# A nanobody against a SpoOB alpha-helical domain

A leucine on one of the target's helices lay at the heart of this site, with the nanobody's CDR1 and CDR3 loops both resting against it. The target was a SpoOB alpha-helical domain-containing protein from unclassified Bacillota, and the sequence may cover only one domain. Every structure and change in binding described here was computed by a model, not measured.

Target sequence: MRRVLELQDLLEVLRVQRHDFLNHLQVISGLLQLKRYDGAFAYIQQVGEELGRAGSTARLGCPEIVAVILTSELAASKKGVQINVEISTDFEKGLMSAFAVAEIVRDMLNTAISLVEVSAGAKGCIDFEIMQKDGAYVFQVSFGGSRNTEILAIESSAVFLGEMAGKLKGRFNTGTSADGATVLTLAVPVPDELSVDS

Starting nanobody: QVQLQESGGGLVQAGGSLRLSCAASGRTDSIDATGWFRQAPGKEREFVAAIILGSDSTNYADSVKGRFTISRDNAKNTVYLQMNSLKPEDTAVYYCAAHVNTKSGDKTTYWGQGTQVTVSS

Residues are numbered sequentially along each chain, without an antibody numbering scheme. At the start, the binder's A33 and H99 lay against that leucine, L152, while framework residues F37, F47 and W111 covered the target's T149 and I151. In CDR2, I52 rested on the target's E155, S156 and V159, and N59 hydrogen-bonded to E155. In CDR3, K107 formed a salt bridge with the target's D107.

Each step mutated the best design so far, the incumbent, and was compared with it.

## The helix bearing L152 and S156

Step 1 made T34M in CDR1, where the threonine only grazed the target's L152. The variant came out behind in the prediction and was dropped. The model could not place it on the target with confidence, so no new contacts explained the loss.

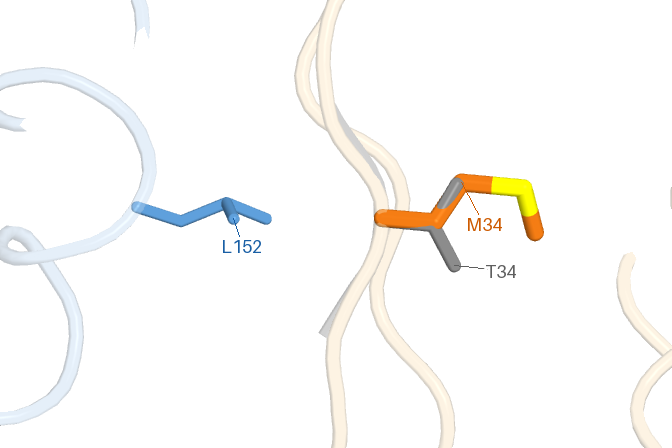
T34M laid onto the earlier pose beside L152, with the old side chain gray, the new one orange and target residues blue. Throughout, dashed lines are the polar contacts of just the one model drawn; the text follows the consensus of the predictions, so the two can differ.

Step 2 tried A97I at the base of CDR3, another position in faint contact with the target's L152. This too came out behind in the prediction, without a reliable pose. A branched side chain may have been too bulky where alanine had fitted.

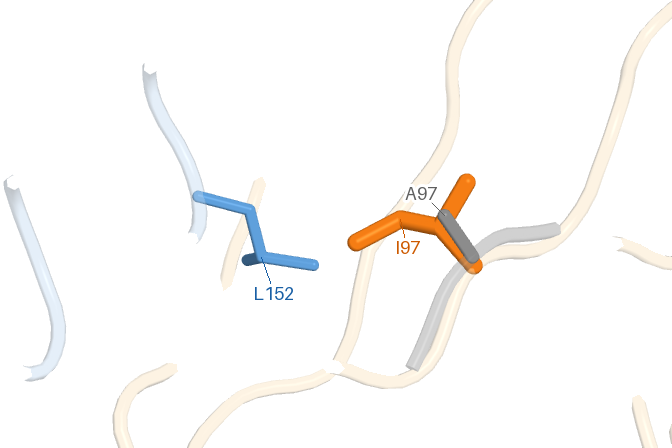
A97I laid onto the earlier pose, with the target's L152.

Step 3 combined S55F in CDR2 with A98F and G105D in CDR3. The old residues brushed the target's V159, L152 and R2, respectively. The prediction put the trio behind, and the starting design stayed. No dependable pose emerged, and the loss could not be assigned to any single mutation.

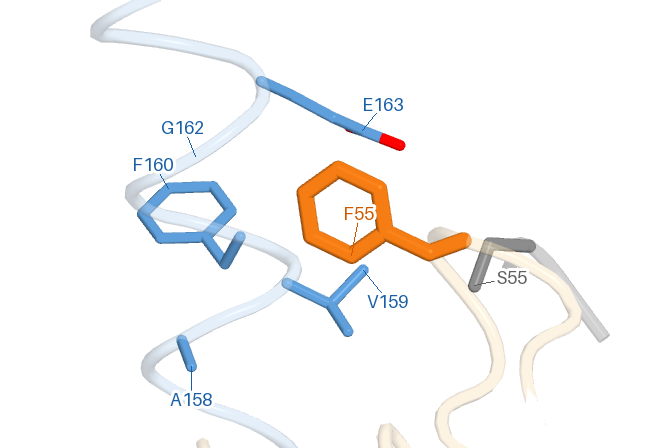
S55F laid onto the earlier pose, near the target's V159, F160 and E163.

Step 4 introduced D32Q in CDR1, replacing an aspartate that just reached the target's S156. It came out behind in the prediction and was discarded. Its placement was uncertain, but the result suggested that removing this negative charge was not enough to help.

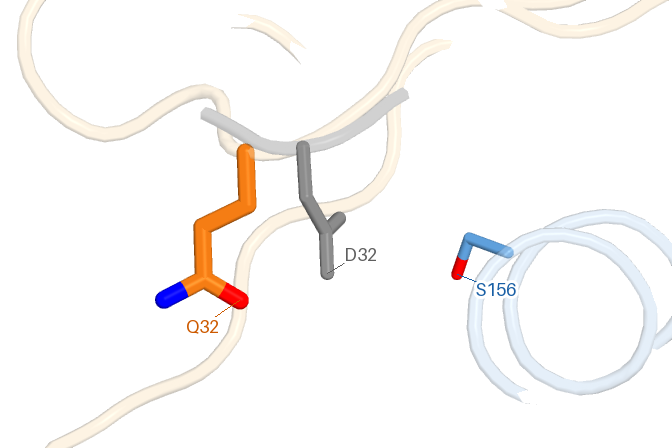
D32Q with the target's S156.

## The loops around the target's D107

Step 5 made D106E in the binder's CDR3, at a position with no consistent target contact. The variant came out ahead in the prediction and became the incumbent. The glutamate made no steady contact either, but the binder's D32 now hydrogen-bonded to the target's S156. The benefit was probably indirect, perhaps through how the loops settled.

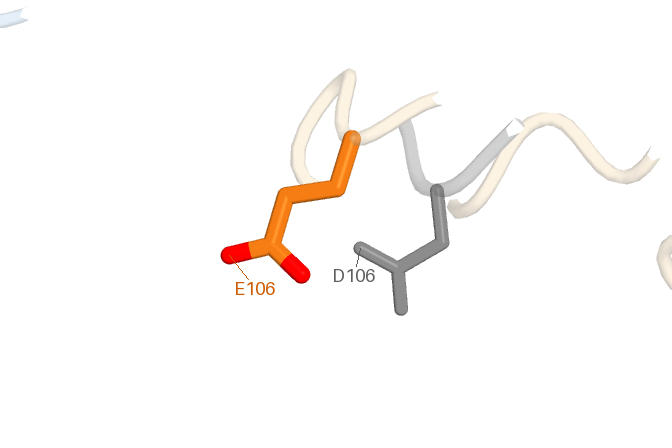
D106E, with no target residue close enough to draw.

Step 6 brought together D32R, G54L and K107Q, one in each CDR. D32 had held its hydrogen bond to the target's S156, and G54 had no stable contact. K107 had paired with the target's D107 and lain against N110 and T111. The set came out ahead in the prediction, and all three were carried forward.

R32 now supplied the salt bridge to the target's D107 and leaned on F160, a natural double role for a long side chain with a charged tip. L54 covered the target's V159, F160 and E163, and the binder's I52 also reached F160. Q107 hydrogen-bonded to the target's D107 and T111 while keeping the packing on N110 and T111. Burying a hydrophobic patch while still satisfying the aspartate plausibly helped, though no mutation could take sole credit.

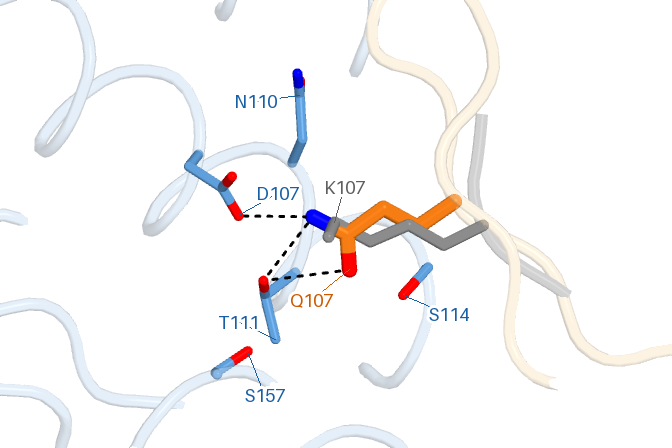
K107Q among the target's D107, N110, T111, S114 and S157.

Step 7 tested Q107Y, replacing the glutamine that hydrogen-bonded to the target's D107 and T111 and rested on N110. In the prediction it came out far behind, so glutamine stayed. No trustworthy pose was found. Lysine and glutamine, both slender and flexible, had fitted here, which suggested that a rigid ring was the wrong shape for this polar spot.

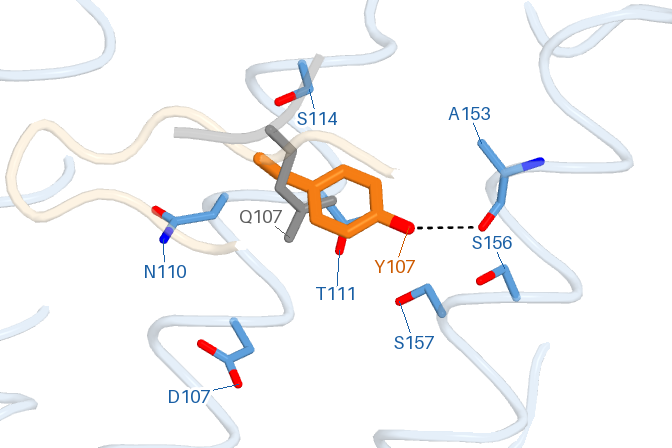
Q107Y with nearby target residues, including D107, N110 and T111.

Step 8 made K103L in CDR3, where the lysine had only skimmed the target's R2. The variant came out far behind in the prediction and was rejected. L103 formed a backbone hydrogen bond to the target's R106, but the pose shifted and the binder's I52 lost F160. The loop may have needed a polar or positive residue here to stay seated.

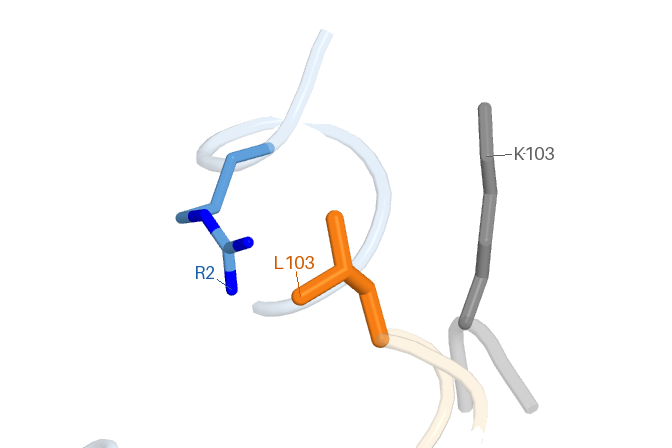
K103L near the target's R2, with the old binder laid onto the new pose.

Step 9 changed CDR1 with S30G, at a serine lacking any lasting target contact. The prediction placed it ahead, making it the incumbent. Glycine made no steady contact either, so the contacts left the gain unexplained. Its backbone freedom may have eased the loop carrying R32.

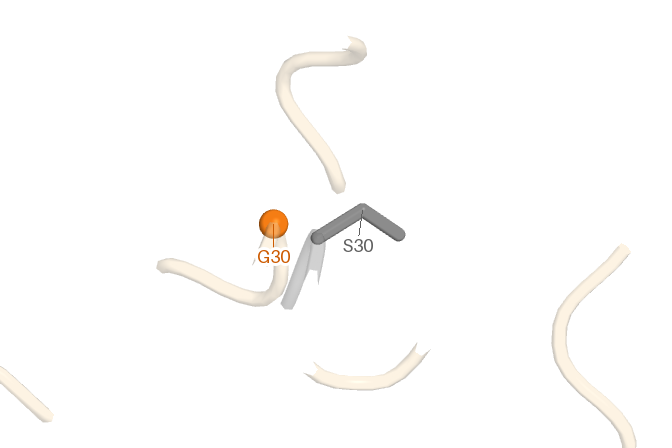
S30G, with no target residue within drawing range.

## The helical face from L152 to F160

Step 10 put I52D into CDR2, removing an isoleucine that lay across the target's E155, S156, V159 and F160. This came out far behind in the prediction and was not kept. The model found no convincing pose. Aspartate probably gave up hydrophobic packing while placing a negative charge beside the target's E155.

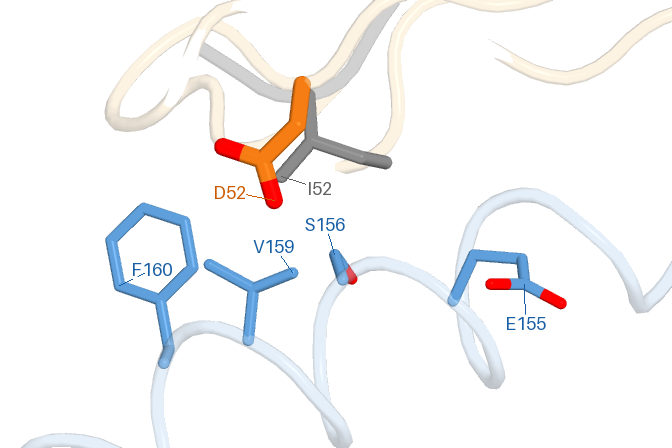
I52D laid onto the earlier pose, with the target's E155, S156, V159 and F160.

Step 11 returned to T34M, with the threonine still at the fringe of the target's L152. This time it came out about level in the prediction, and the incumbent stood. Methionine touched L152 just as lightly. Set beside step 1, this suggested that a mutation's cost depends on the surrounding design, although methionine helped in neither case.

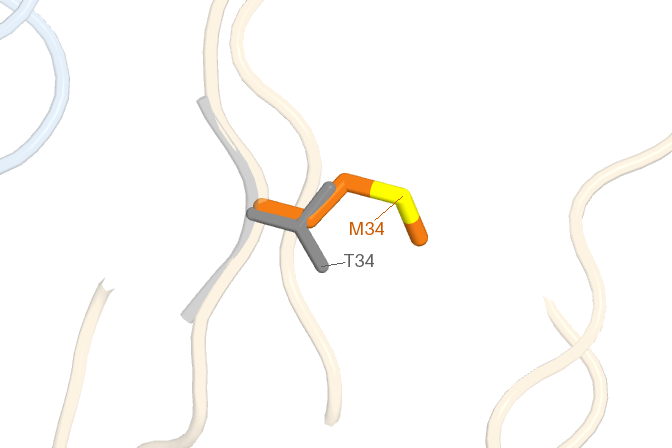
T34M, with no target residue near enough to show.

Step 12 joined L53F and S57R in CDR2 with T109I in CDR3. The binder's L53 and T109 had no regular target contact, and S57 grazed the target's V159. Together they came out ahead in the prediction and formed the new incumbent. R57 packed against V159, I109 brushed the target's T149 and A153, and F53 still had no steady partner. The binder's H99 also gained a hydrogen bond to the target's S156. Better coverage of this helix was a likely reason, but the individual contributions were not separated.

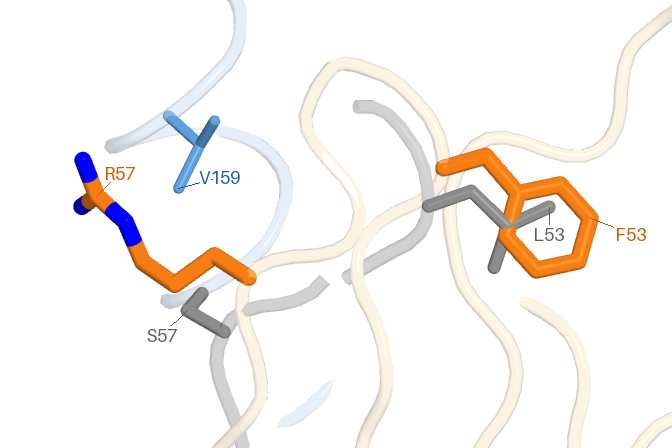
S57R and L53F, with the target's V159.

Step 13 combined N59T in CDR2 with S104N and I109N in CDR3. By then N59 only skirted the target's E155, the backbone of S104 hydrogen-bonded to its R106, and I109 lightly touched its T149 and A153. The combination came out behind in the prediction and was dropped. T59 and N104 kept their predecessors' contacts, and N109 brushed T149 and L152. The binder's H99 lost its bond to S156, which may have mattered, though the responsible mutation was unclear.

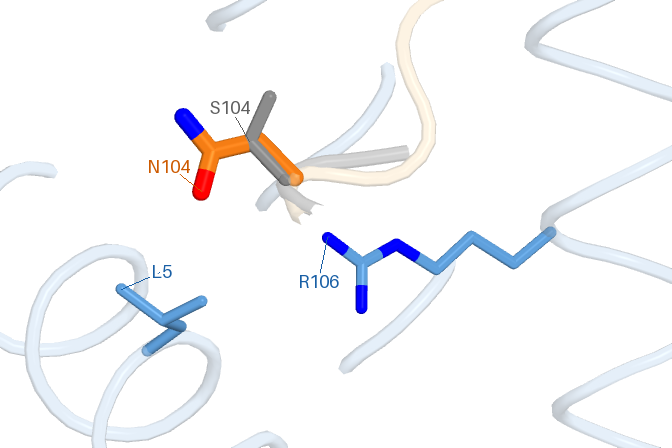
S104N with the target's L5 and R106.

## The edges formed by CDR2 and CDR3

Step 14 made K103R, replacing the lysine that glanced off the target's R2. The two designs came out about even in the prediction, so lysine remained. R103 made a backbone hydrogen bond to the target's R3. Since arginine was tolerated and leucine was not, a long, charged side chain seemed to suit this position.

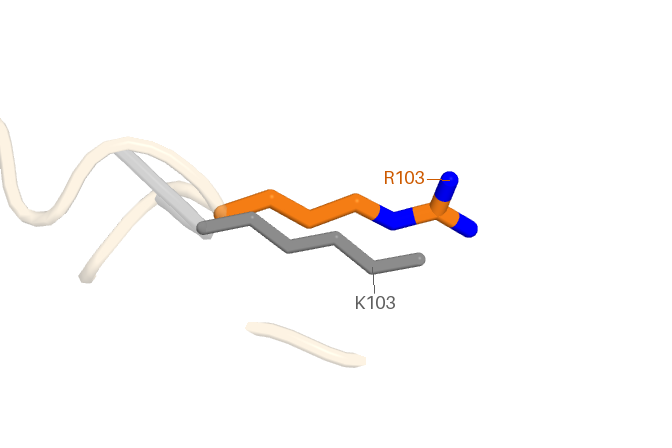
K103R, with no target residue close enough to appear.

Step 15 tried L54F, at the leucine covering the target's V159, F160 and E163. The prediction left it behind, and leucine was retained. F54 kept F160 and E163 but lost V159, and the binder's I52 lost F160, although N59 regained its hydrogen bond to the target's E155. The flat ring apparently fitted the patch less well than a branched chain.

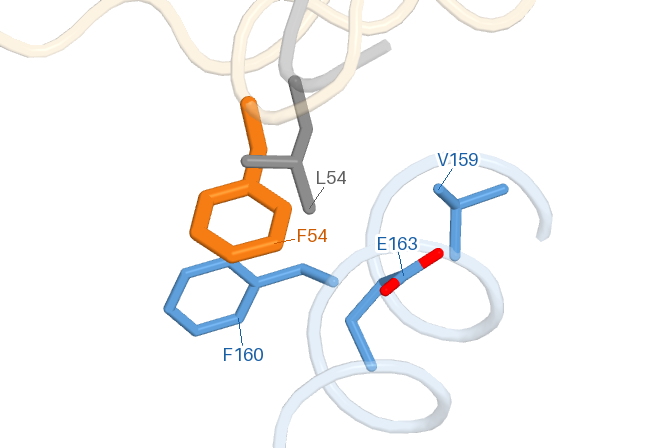
L54F against the target's V159, F160 and E163.

Step 16 introduced G105M in CDR3, where the glycine backbone hydrogen-bonded to the target's N110. It came out behind in the prediction and was set aside. M105 packed on the target's S72, A75, R106 and N110, while the binder's T102 and T108 gained hydrogen bonds to R106 and S114, respectively. However, the glycine's bond disappeared, as did those from S104 to the target's R106 and from Q107 to its D107. The new contacts probably failed to repay the disruption of the loop's existing network.

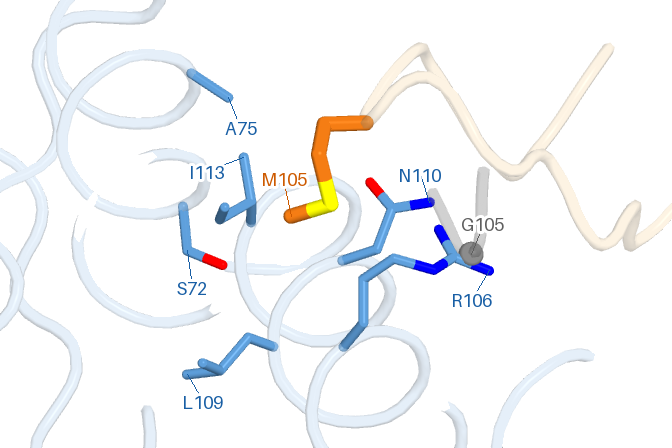
G105M near the target's S72, A75, R106 and N110, with the old binder laid onto the new pose.

Step 17 made R57Y in CDR2, where arginine lay against the target's V159. It came out roughly level in the prediction, leaving the incumbent in place. Y57 also packed on V159, and the binder's N59 both hydrogen-bonded to and rested on the target's E155. Reaching the valine seemed to matter more here than carrying a charge.

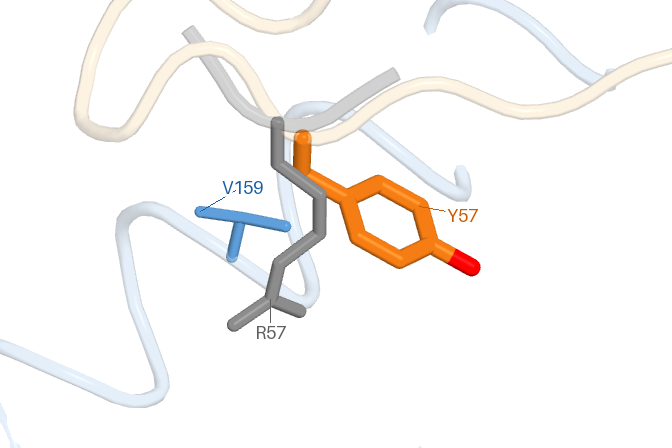
R57Y beside the target's V159.

## The interface as a whole

The best design was the one from step 12, carrying S30G, D32R, L53F, G54L, S57R, D106E, K107Q and T109I. It came out far ahead of the start in the prediction, with a confidently modelled interface.

Final nanobody: QVQLQESGGGLVQAGGSLRLSCAASGRTDGIRATGWFRQAPGKEREFVAAIIFLSDRTNYADSVKGRFTISRDNAKNTVYLQMNSLKPEDTAVYYCAAHVNTKSGEQTIYWGQGTQVTVSS

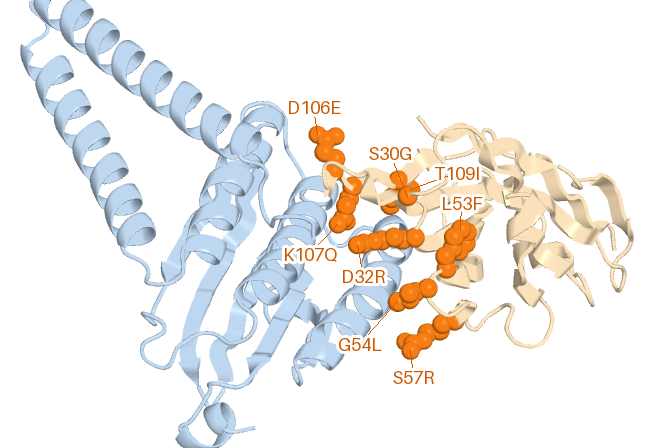
The final complex, with the target pale blue, the binder pale orange and side chains that differ from the start as orange spheres.

The predictions favored hydrophobic cover along the target's main helix. The binder's F37, F47 and W111 covered T149 and I151, and A33, F37 and H99 met L152, with H99 also hydrogen-bonding to S156. The patch at V159 and F160 was best served by branched aliphatic residues, I52 and L54, with arginine or tyrosine acceptable at binder position 57.

Around the target's D107, the predictions favored polar partners: arginine at binder position 32 for the salt bridge and glutamine at 107 for hydrogen bonds. Glycine at 105 and a basic residue at 103 suited a CDR3 whose backbone bonded to the target's R106 and N110. The changes to avoid were an acid at binder position 52, rings at 54 or 107, leucine at 103, and added bulk at 97 or 105.